# Interface changes in a minibinder against a C-X-C motif chemokine 3-like protein

The target was a C-X-C motif chemokine 3-like protein from cartilaginous fishes (Chondrichthyes). The site ran along its leucine-rich N-terminal helix, through the following loop and onto the strands and loops of the chemokine fold.

Target sequence: MNCKLQIATLLALILVCAHFPEASAVPRCLCLNFIERVPKKFVKDFLIIPKSSHCTKTQIILTISKGSRVMEACLNSELDQGMELITCWNRINHDIGRKEECIRPRRTRTPK

The binder was an 86-residue minibinder with two helices.

Starting sequence: NMGIEIQLRMIEIAKKKFEAQLRELQRMLAETNREIKEVGEDPIGDMLRKRRAKIEREMAIVEMKLEMLEILKKILEKIEEEEKNN

Modelled complex:
């Protein structure tokens, strides 16, 4: 009697612990693929997510509008455009109302 | 019974693993919720809201597995008790 029940519980336990291939484990980072740059005229908004214990890189998510299409894309935070955006964001002390200053910075007058 | 003892040991190991997974998911959920709060209902937060939904689904799966492990434990303990009385 109990032999069949013990086999059943063992099979159930194996099934519970079995790792059916689950393609959708939560990734450590939101951004899996990166763009190197984007023309500023197409950028509508950005979100900068700082490093954390589960994602060790700074993530830049852009809202891009080109024609009638709106999409999100991840900008490489280690290249020129991304680093400039992070620097600006920190400079304005993460003020959401000042994001436009970072998207389309005014040209600074640089001695030549 | 050696078979029951092995299964009870496997349950304890699996329970600790799933509890650790649940704690990590809870931490990730809290971080994601804080980030969503900063952006509000703005469309820029769509990736964050999708991440939240993924975390919540994985938590539900892990919670279900923990519940099933508890049921199996009680069954095995009942079998063990009946064998002791025989």
């Amino acid at each position: 009697m109990n032999c069949k029940l013990q086999i059943a519980t063992l099979l159930a336990l194996i099934l519970v612990c079995a790792h059916f291939p689950e393609a959708s484990a939560v990734p450590r980072c939101l951004c899996l693929n990166f763009i190197e740059r984007v023309p500023k005229k197409f950028v509508k908004d950005f979100l900068i997510i700082p490093k954390s214990s589960h994602c060790t890189k700074t993530q830049i998510i852009l809202t891009i509008s080109k024609g009638s299409r709106v999409m999100e894309a991840c900008l490489n935070s280690e290249l020129d455009q991304g680093m400039e955006l992070i620097t600006c964001w920190n400079r304005i002390n993460h003020d959401i109302g000042r994001k436009e200053e970072c998207i389309r910075p005014r040209r600074t007058r640089t001695p030549k | 019974n050696m078979g029951i003892e092995i299964q009870l040991r496997m349950i304890e190991i699996a329970k600790k693993k799933f509890e650790a997974q649940l704690r990590e998911l809870q931490r990730m959920l809290a971080e994601t919720n804080r980030e969503i709060k900063e952006v509000g209902e703005d469309p820029i937060g769509d990736m964050l809201r999708k991440r939240r939904a993924k975390i919540e689904r994985e938590m539900a799966i892990v919670e279900m597995k923990l519940e099933m492990l508890e049921i199996l434990k009680k069954i095995l303990e009942k079998i063990e008790e009946e064998e002791k009385n025989n």

All structures were computed, and calculation, not measurement, decided whether each change strengthened binding, weakened it or left it alone. Each mutant was made from and compared with the reference, meaning the best design so far, initially the starting sequence. All changes were in the binder.

## 1. I4E and L72Q

Both changed residues faced the target's N-terminal helix: Ile4, in binder helix 1, lay against target Gln6, and Leu72, in helix 2, against target Thr9, Ala12 and Leu13. Computed binding went down sharply. The mutant could not be placed reliably on the target. Losing hydrophobic cover for this largely nonpolar helix was a likely cause, though the two changes were not separated.

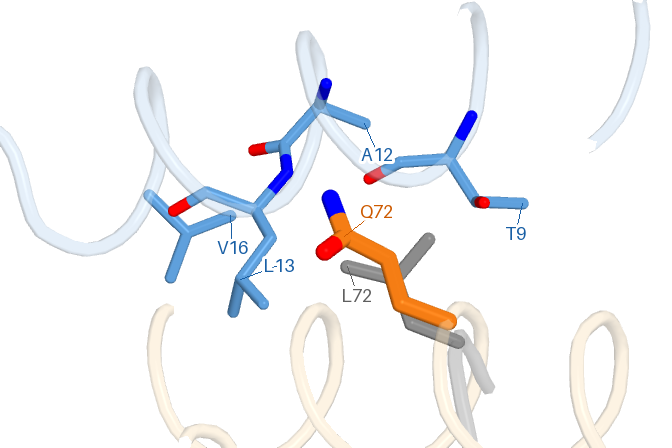
L72Q laid onto the earlier design's pose near target Thr9, Ala12, Leu13 and Val16, with the old side chain gray, the new one orange and target residues blue. Throughout, dashed lines are the polar contacts of just the one model drawn; the description keeps to bonds found in a majority of the models.

## 2. G3Q and I4Q

At the start of binder helix 1, Gly3 only grazed target Gln6, while Ile4 rested against it. The calculation strongly disfavored the pair, and no trustworthy complex emerged. Both mutants with a polar residue at position 4 had fared badly, suggesting a need for a nonpolar side chain there, but each carried a second change.

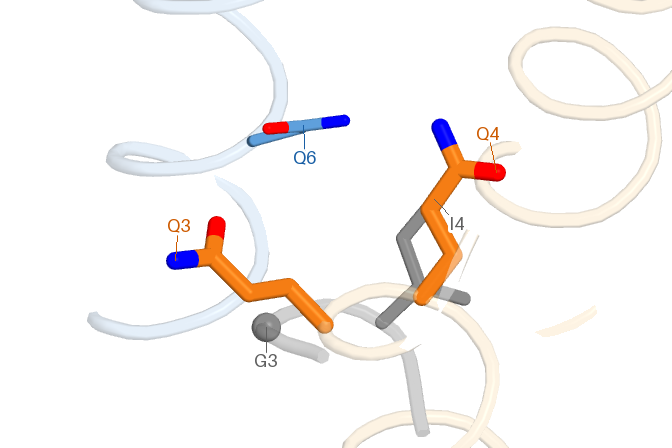
I4Q and G3Q beside target Gln6.

## 3. D42S

Asp42, in the loop joining the binder's helices, sat close to another negative side chain, target Asp45. The predicted effect was positive, and this mutant became the reference. Ser42 made no lasting target contact, while nearby binder Ile44 gained packing against target Ile61. The benefit probably came from relieving charge repulsion with a small, neutral residue suited to a loop.

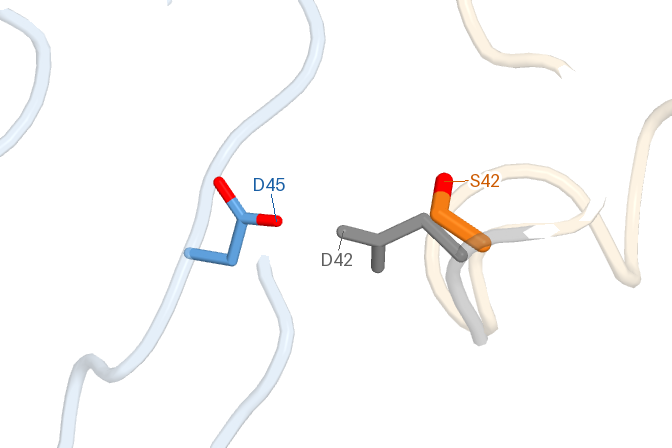
D42S beside target Asp45.

## 4. R27D

Arg27, in binder helix 1, hydrogen-bonded to target Ser53 and leaned on target His54. Computed binding went up, and R27D was carried forward with D42S.

Asp27 hardly reached His54, and binder Glu31 also lost contacts with these two target residues. In exchange, binder Glu35 and Glu38 gained packing against target Leu47, Glu38 also met target Ile96, and binder Asp46 no longer sat near the like charge of target Glu72. Removing the long arginine may have let the binder settle better against the strands.

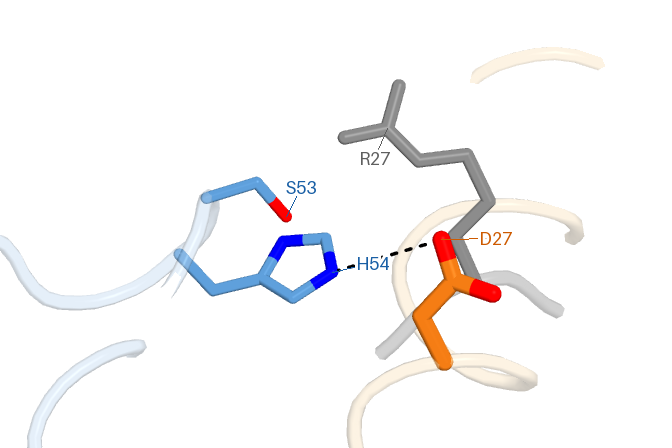
R27D with target Ser53 and His54.

## 5. E24Q

Glu24, in binder helix 1, lay against target Arg28 and formed a salt bridge with it. The predicted effect was neutral, so the reference stayed. Gln24 hydrogen-bonded to Arg28 and packed against both it and target His54. These contacts, from a side chain of similar length, plausibly made up for the lost charge pair.

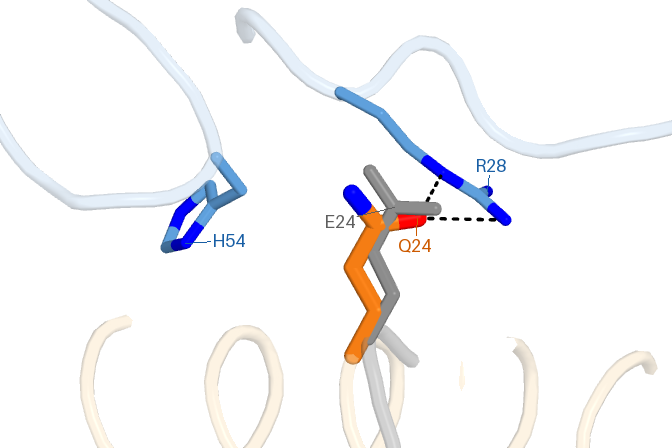
E24Q with target Arg28 and His54.

## 6. I44V

Ile44, near the start of binder helix 2, nestled among target strand residues Asp45, Phe46, Leu47 and Ile61. Valine was disfavored by the calculation. It kept only the Ile61 contact, and binder Met47 lost its own contact with that residue. Valine is one carbon smaller and was apparently too short to fill this patch.

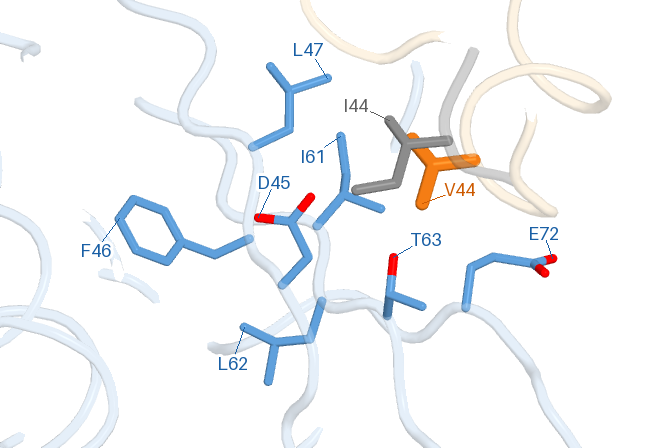
I44V among target Asp45, Phe46, Leu47, Ile61, Leu62, Thr63 and Glu72.

## 7. E38M and I55K

Glu38, late in binder helix 1, touched target Leu47 and Ile96 and formed a salt bridge with target Lys99. Ile55, in helix 2, covered target Val26. The predicted effect was strongly negative, with no dependable binding geometry to inspect. Methionine could not keep the salt bridge, and lysine put a charge where a nonpolar contact had been. Either or both could have been responsible.

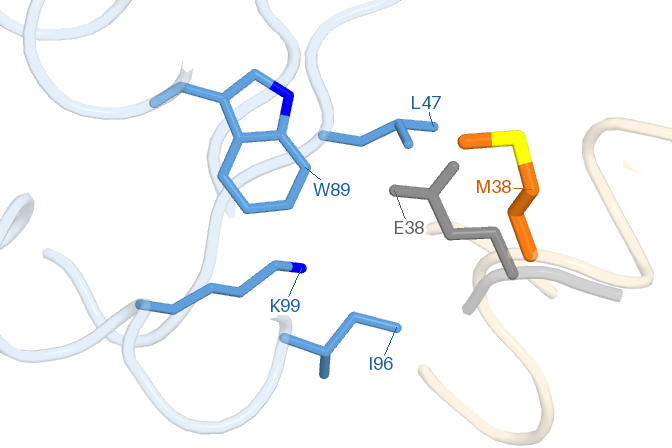
E38M with target Leu47, Trp89, Ile96 and Lys99.

## 8. I55L

Binder Ile55, which rested on Val26 in the target's loop, was exchanged for its isomer. Computed binding held about level, and the change was not kept. Leu55 still covered Val26, and binder Glu31 gained contact with target His54. An aliphatic side chain of this size seemed sufficient, wherever it branched.

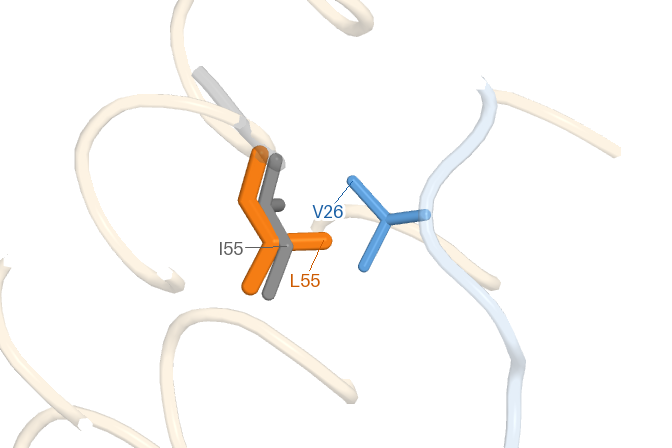
I55L beside target Val26.

## 9. M28Q

Met28, in binder helix 1, spanned target Val26 and His54. With this single change, computed binding went down steeply. Gln28 retained His54 but not Val26. Farther away, binder Glu35 lost target Leu47, and binder Met47 lost target Leu30 and Glu72. Glutamine is about as long as methionine, so its polar tip was probably a poor partner for Val26, and the mismatch seemed to loosen neighboring parts of the interface.

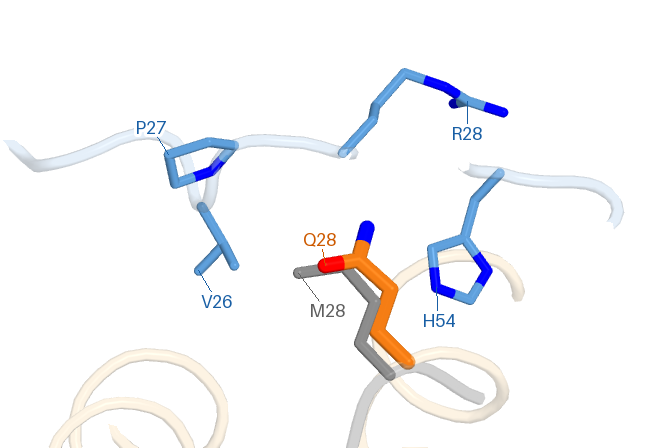
M28Q with target Val26, Pro27, Arg28 and His54.

## 10. Q7L

Gln7, in binder helix 1, hydrogen-bonded to target Thr9 and to the backbone of target Gln6 and Leu10, while lying against Thr9 and Leu10. The calculation had no clear preference, and the reference was retained. Leu7 made no persistent target contact. The contacts did not explain why losing those hydrogen bonds cost so little.

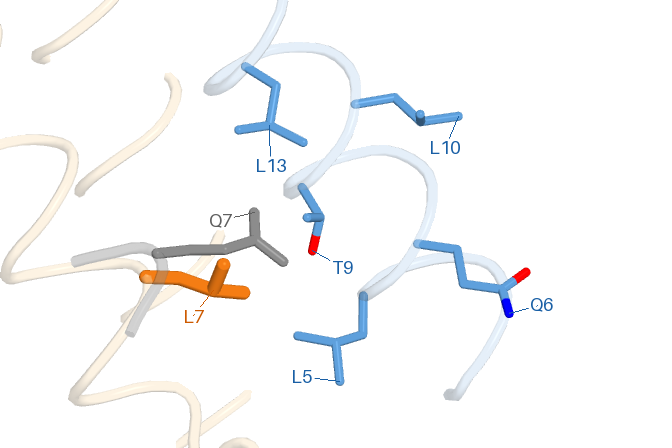
Q7L with target Leu5, Gln6, Thr9, Leu10 and Leu13.

## 11. Q7T and I55Y

This mutant replaced binder Gln7, hydrogen-bonded to the target's N-terminal helix, and binder Ile55, the partner of target Val26. It was heavily disfavored by the calculation.

Thr7 met target Ala12, while Tyr55 left Val26 and only brushed target Leu30. Binder Met10 and Ile11 lost target Leu13, and binder Met47 lost Leu30. Since position 7 had tolerated leucine, the bulky tyrosine was a reasonable suspect, but the losses near Thr7 meant that it too could have contributed.

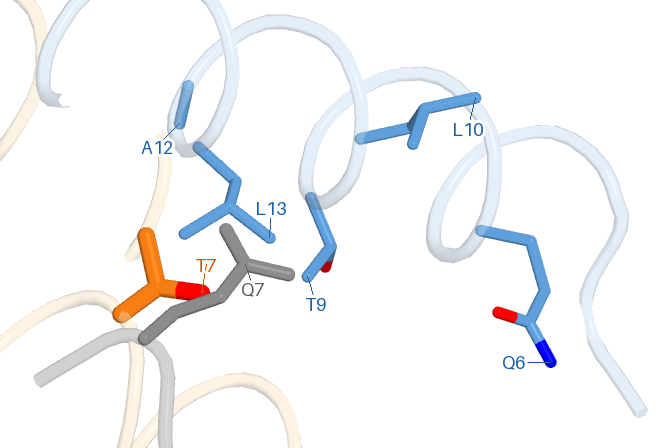
Q7T with target Gln6, Thr9, Leu10, Ala12 and Leu13.

## 12. E35G and M68I

Glu35, in binder helix 1, lay over target Leu47 and Ile49, and Met68, in helix 2, touched target Val16. The calculation favored this mutant, and both changes joined D42S and R27D in the reference.

Gly35 scarcely contacted Leu47, and Ile68 stayed on Val16. Binder Phe18 gained packing against Val16, as did binder Glu31 against Ile49. Taking a carboxylate off a hydrophobic patch may have helped, and isoleucine may have improved the fit around Val16, but neither change was tested alone.

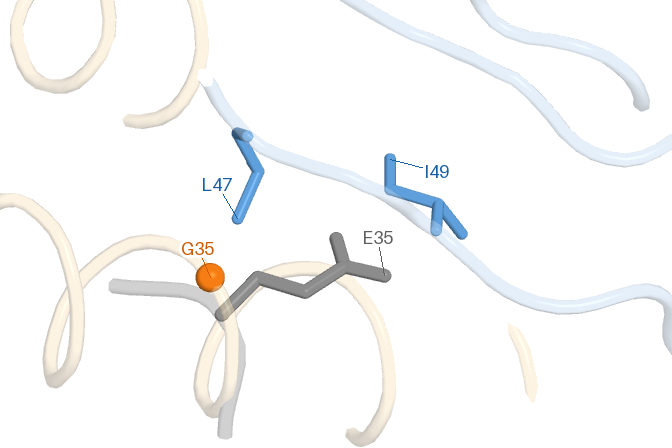
E35G with target Leu47 and Ile49.

## 13. M47E

Met47, in binder helix 2, contacted target Leu30, Ile61 and Glu72. Computed binding was essentially unchanged, and methionine stayed. Glu47 touched only Glu72, bringing like charges together, while binder Leu48 gained contact with target Leu47. That gain may have compensated, but the contacts did not fully account for the tolerance.

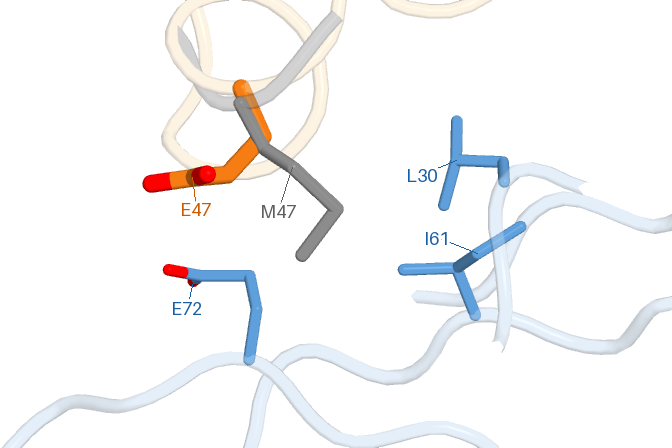
M47E with target Leu30, Ile61 and Glu72.

## 14. K17V and E82D

Lys17, in binder helix 1, lay against target Phe20, and Glu82, near the end of helix 2, skimmed target Asn2. Together the changes had little predicted effect and were not adopted. Neither new residue held a target contact, suggesting that the original contacts contributed little.

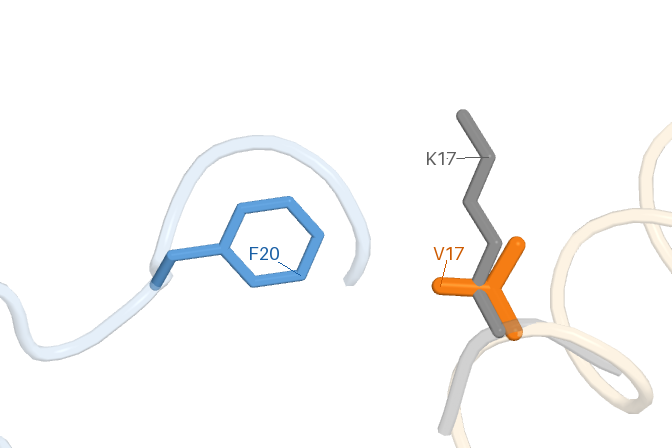
K17V beside target Phe20.

## 15. E24Q

This change was repeated in the reference that now included E35G and M68I. Here binder Glu24 packed against target Arg28 and His54 and was salt-bridged to Arg28. Again computed binding stayed about the same, and glutamate was retained. Gln24 kept both packing contacts, and binder Ile61 gained one with target Phe20. The charge at position 24 appeared dispensable in both backgrounds.

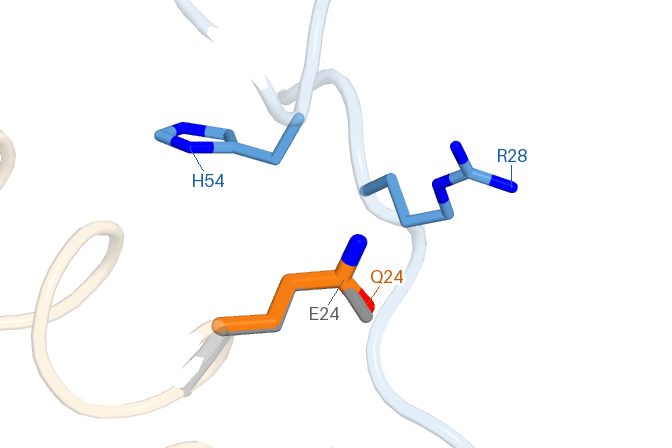
E24Q beside target Arg28 and His54.

## 16. I75R

Ile75, late in binder helix 2, rested on target Thr9. The calculation neither favored nor disfavored arginine, leaving the reference in place. Arg75 had no stable target contact, and binder Gln7 lost its hydrogen bonds to target Thr9 and the Gln6 backbone. The flexible arginine may have turned toward solvent, and, as with Q7L, those hydrogen bonds seemed to matter little.

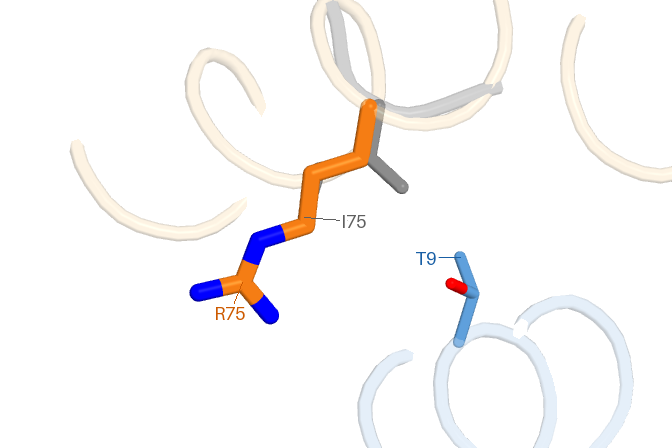
I75R beside target Thr9.

## 17. I79S

Ile79, toward the end of binder helix 2, touched Asn2 and Leu5 at the tip of the target's helix. The predicted effect was negligible, and the change was not kept. Ser79 made only glancing contact with Leu5. Packing at this edge of the site probably added little.

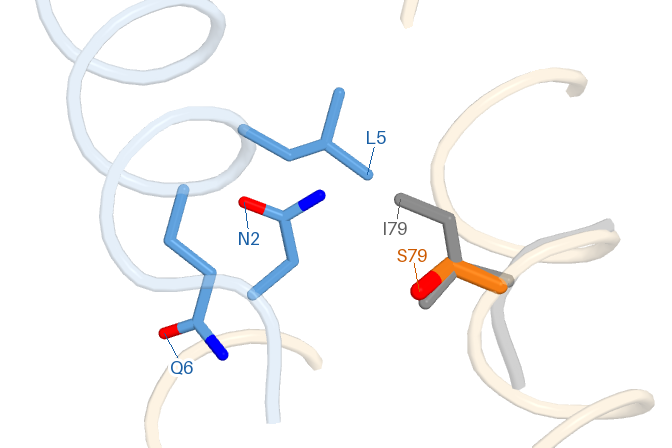
I79S with target Asn2, Leu5 and Gln6.

## The final design and what the predictions favored

The best design overall was mutant 12, carrying R27D, E35G, D42S and M68I. Its computed binding was far better than that of the start, and its interface was predicted with confidence.

Final sequence: NMGIEIQLRMIEIAKKKFEAQLRELQDMLAETNRGIKEVGESPIGDMLRKRRAKIEREMAIVEMKLEILEILKKILEKIEEEEKNN

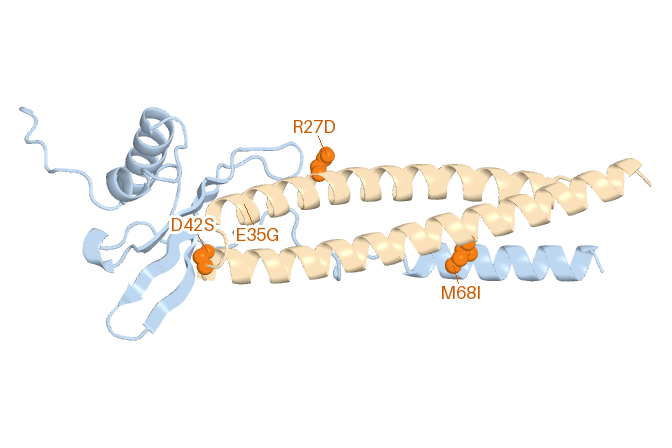
The whole final complex, with the target pale blue, the binder pale orange and the side chains that differ from the start as orange spheres.

The predictions favored nonpolar side chains of the proper size against the target's loop and strands. The clearest cases were binder Met28 on target Val26 and binder Ile44 on the patch around target Phe46, Leu47 and Ile61. Binder position 55, also on Val26, accepted isoleucine or leucine. Paired changes suggested, less firmly, keeping binder Ile4 and Leu72 against the target's N-terminal helix and binder Glu38 beside target Lys99.

The calculation also preferred neutral serine to aspartate at binder position 42, aspartate to arginine at 27, and glycine at 35 combined with isoleucine at 68. Binder positions 7, 17, 24, 47, 75, 79 and 82 each tolerated a substitution, even where contacts were lost.

By these predictions, the things to avoid were a polar side chain at binder position 28, a shorter one at 44 and a negative charge at 42, beside target Asp45. Polar residues at 4 and 72 and charged or bulky ones at 55 were also suspect, though they appeared only alongside other changes.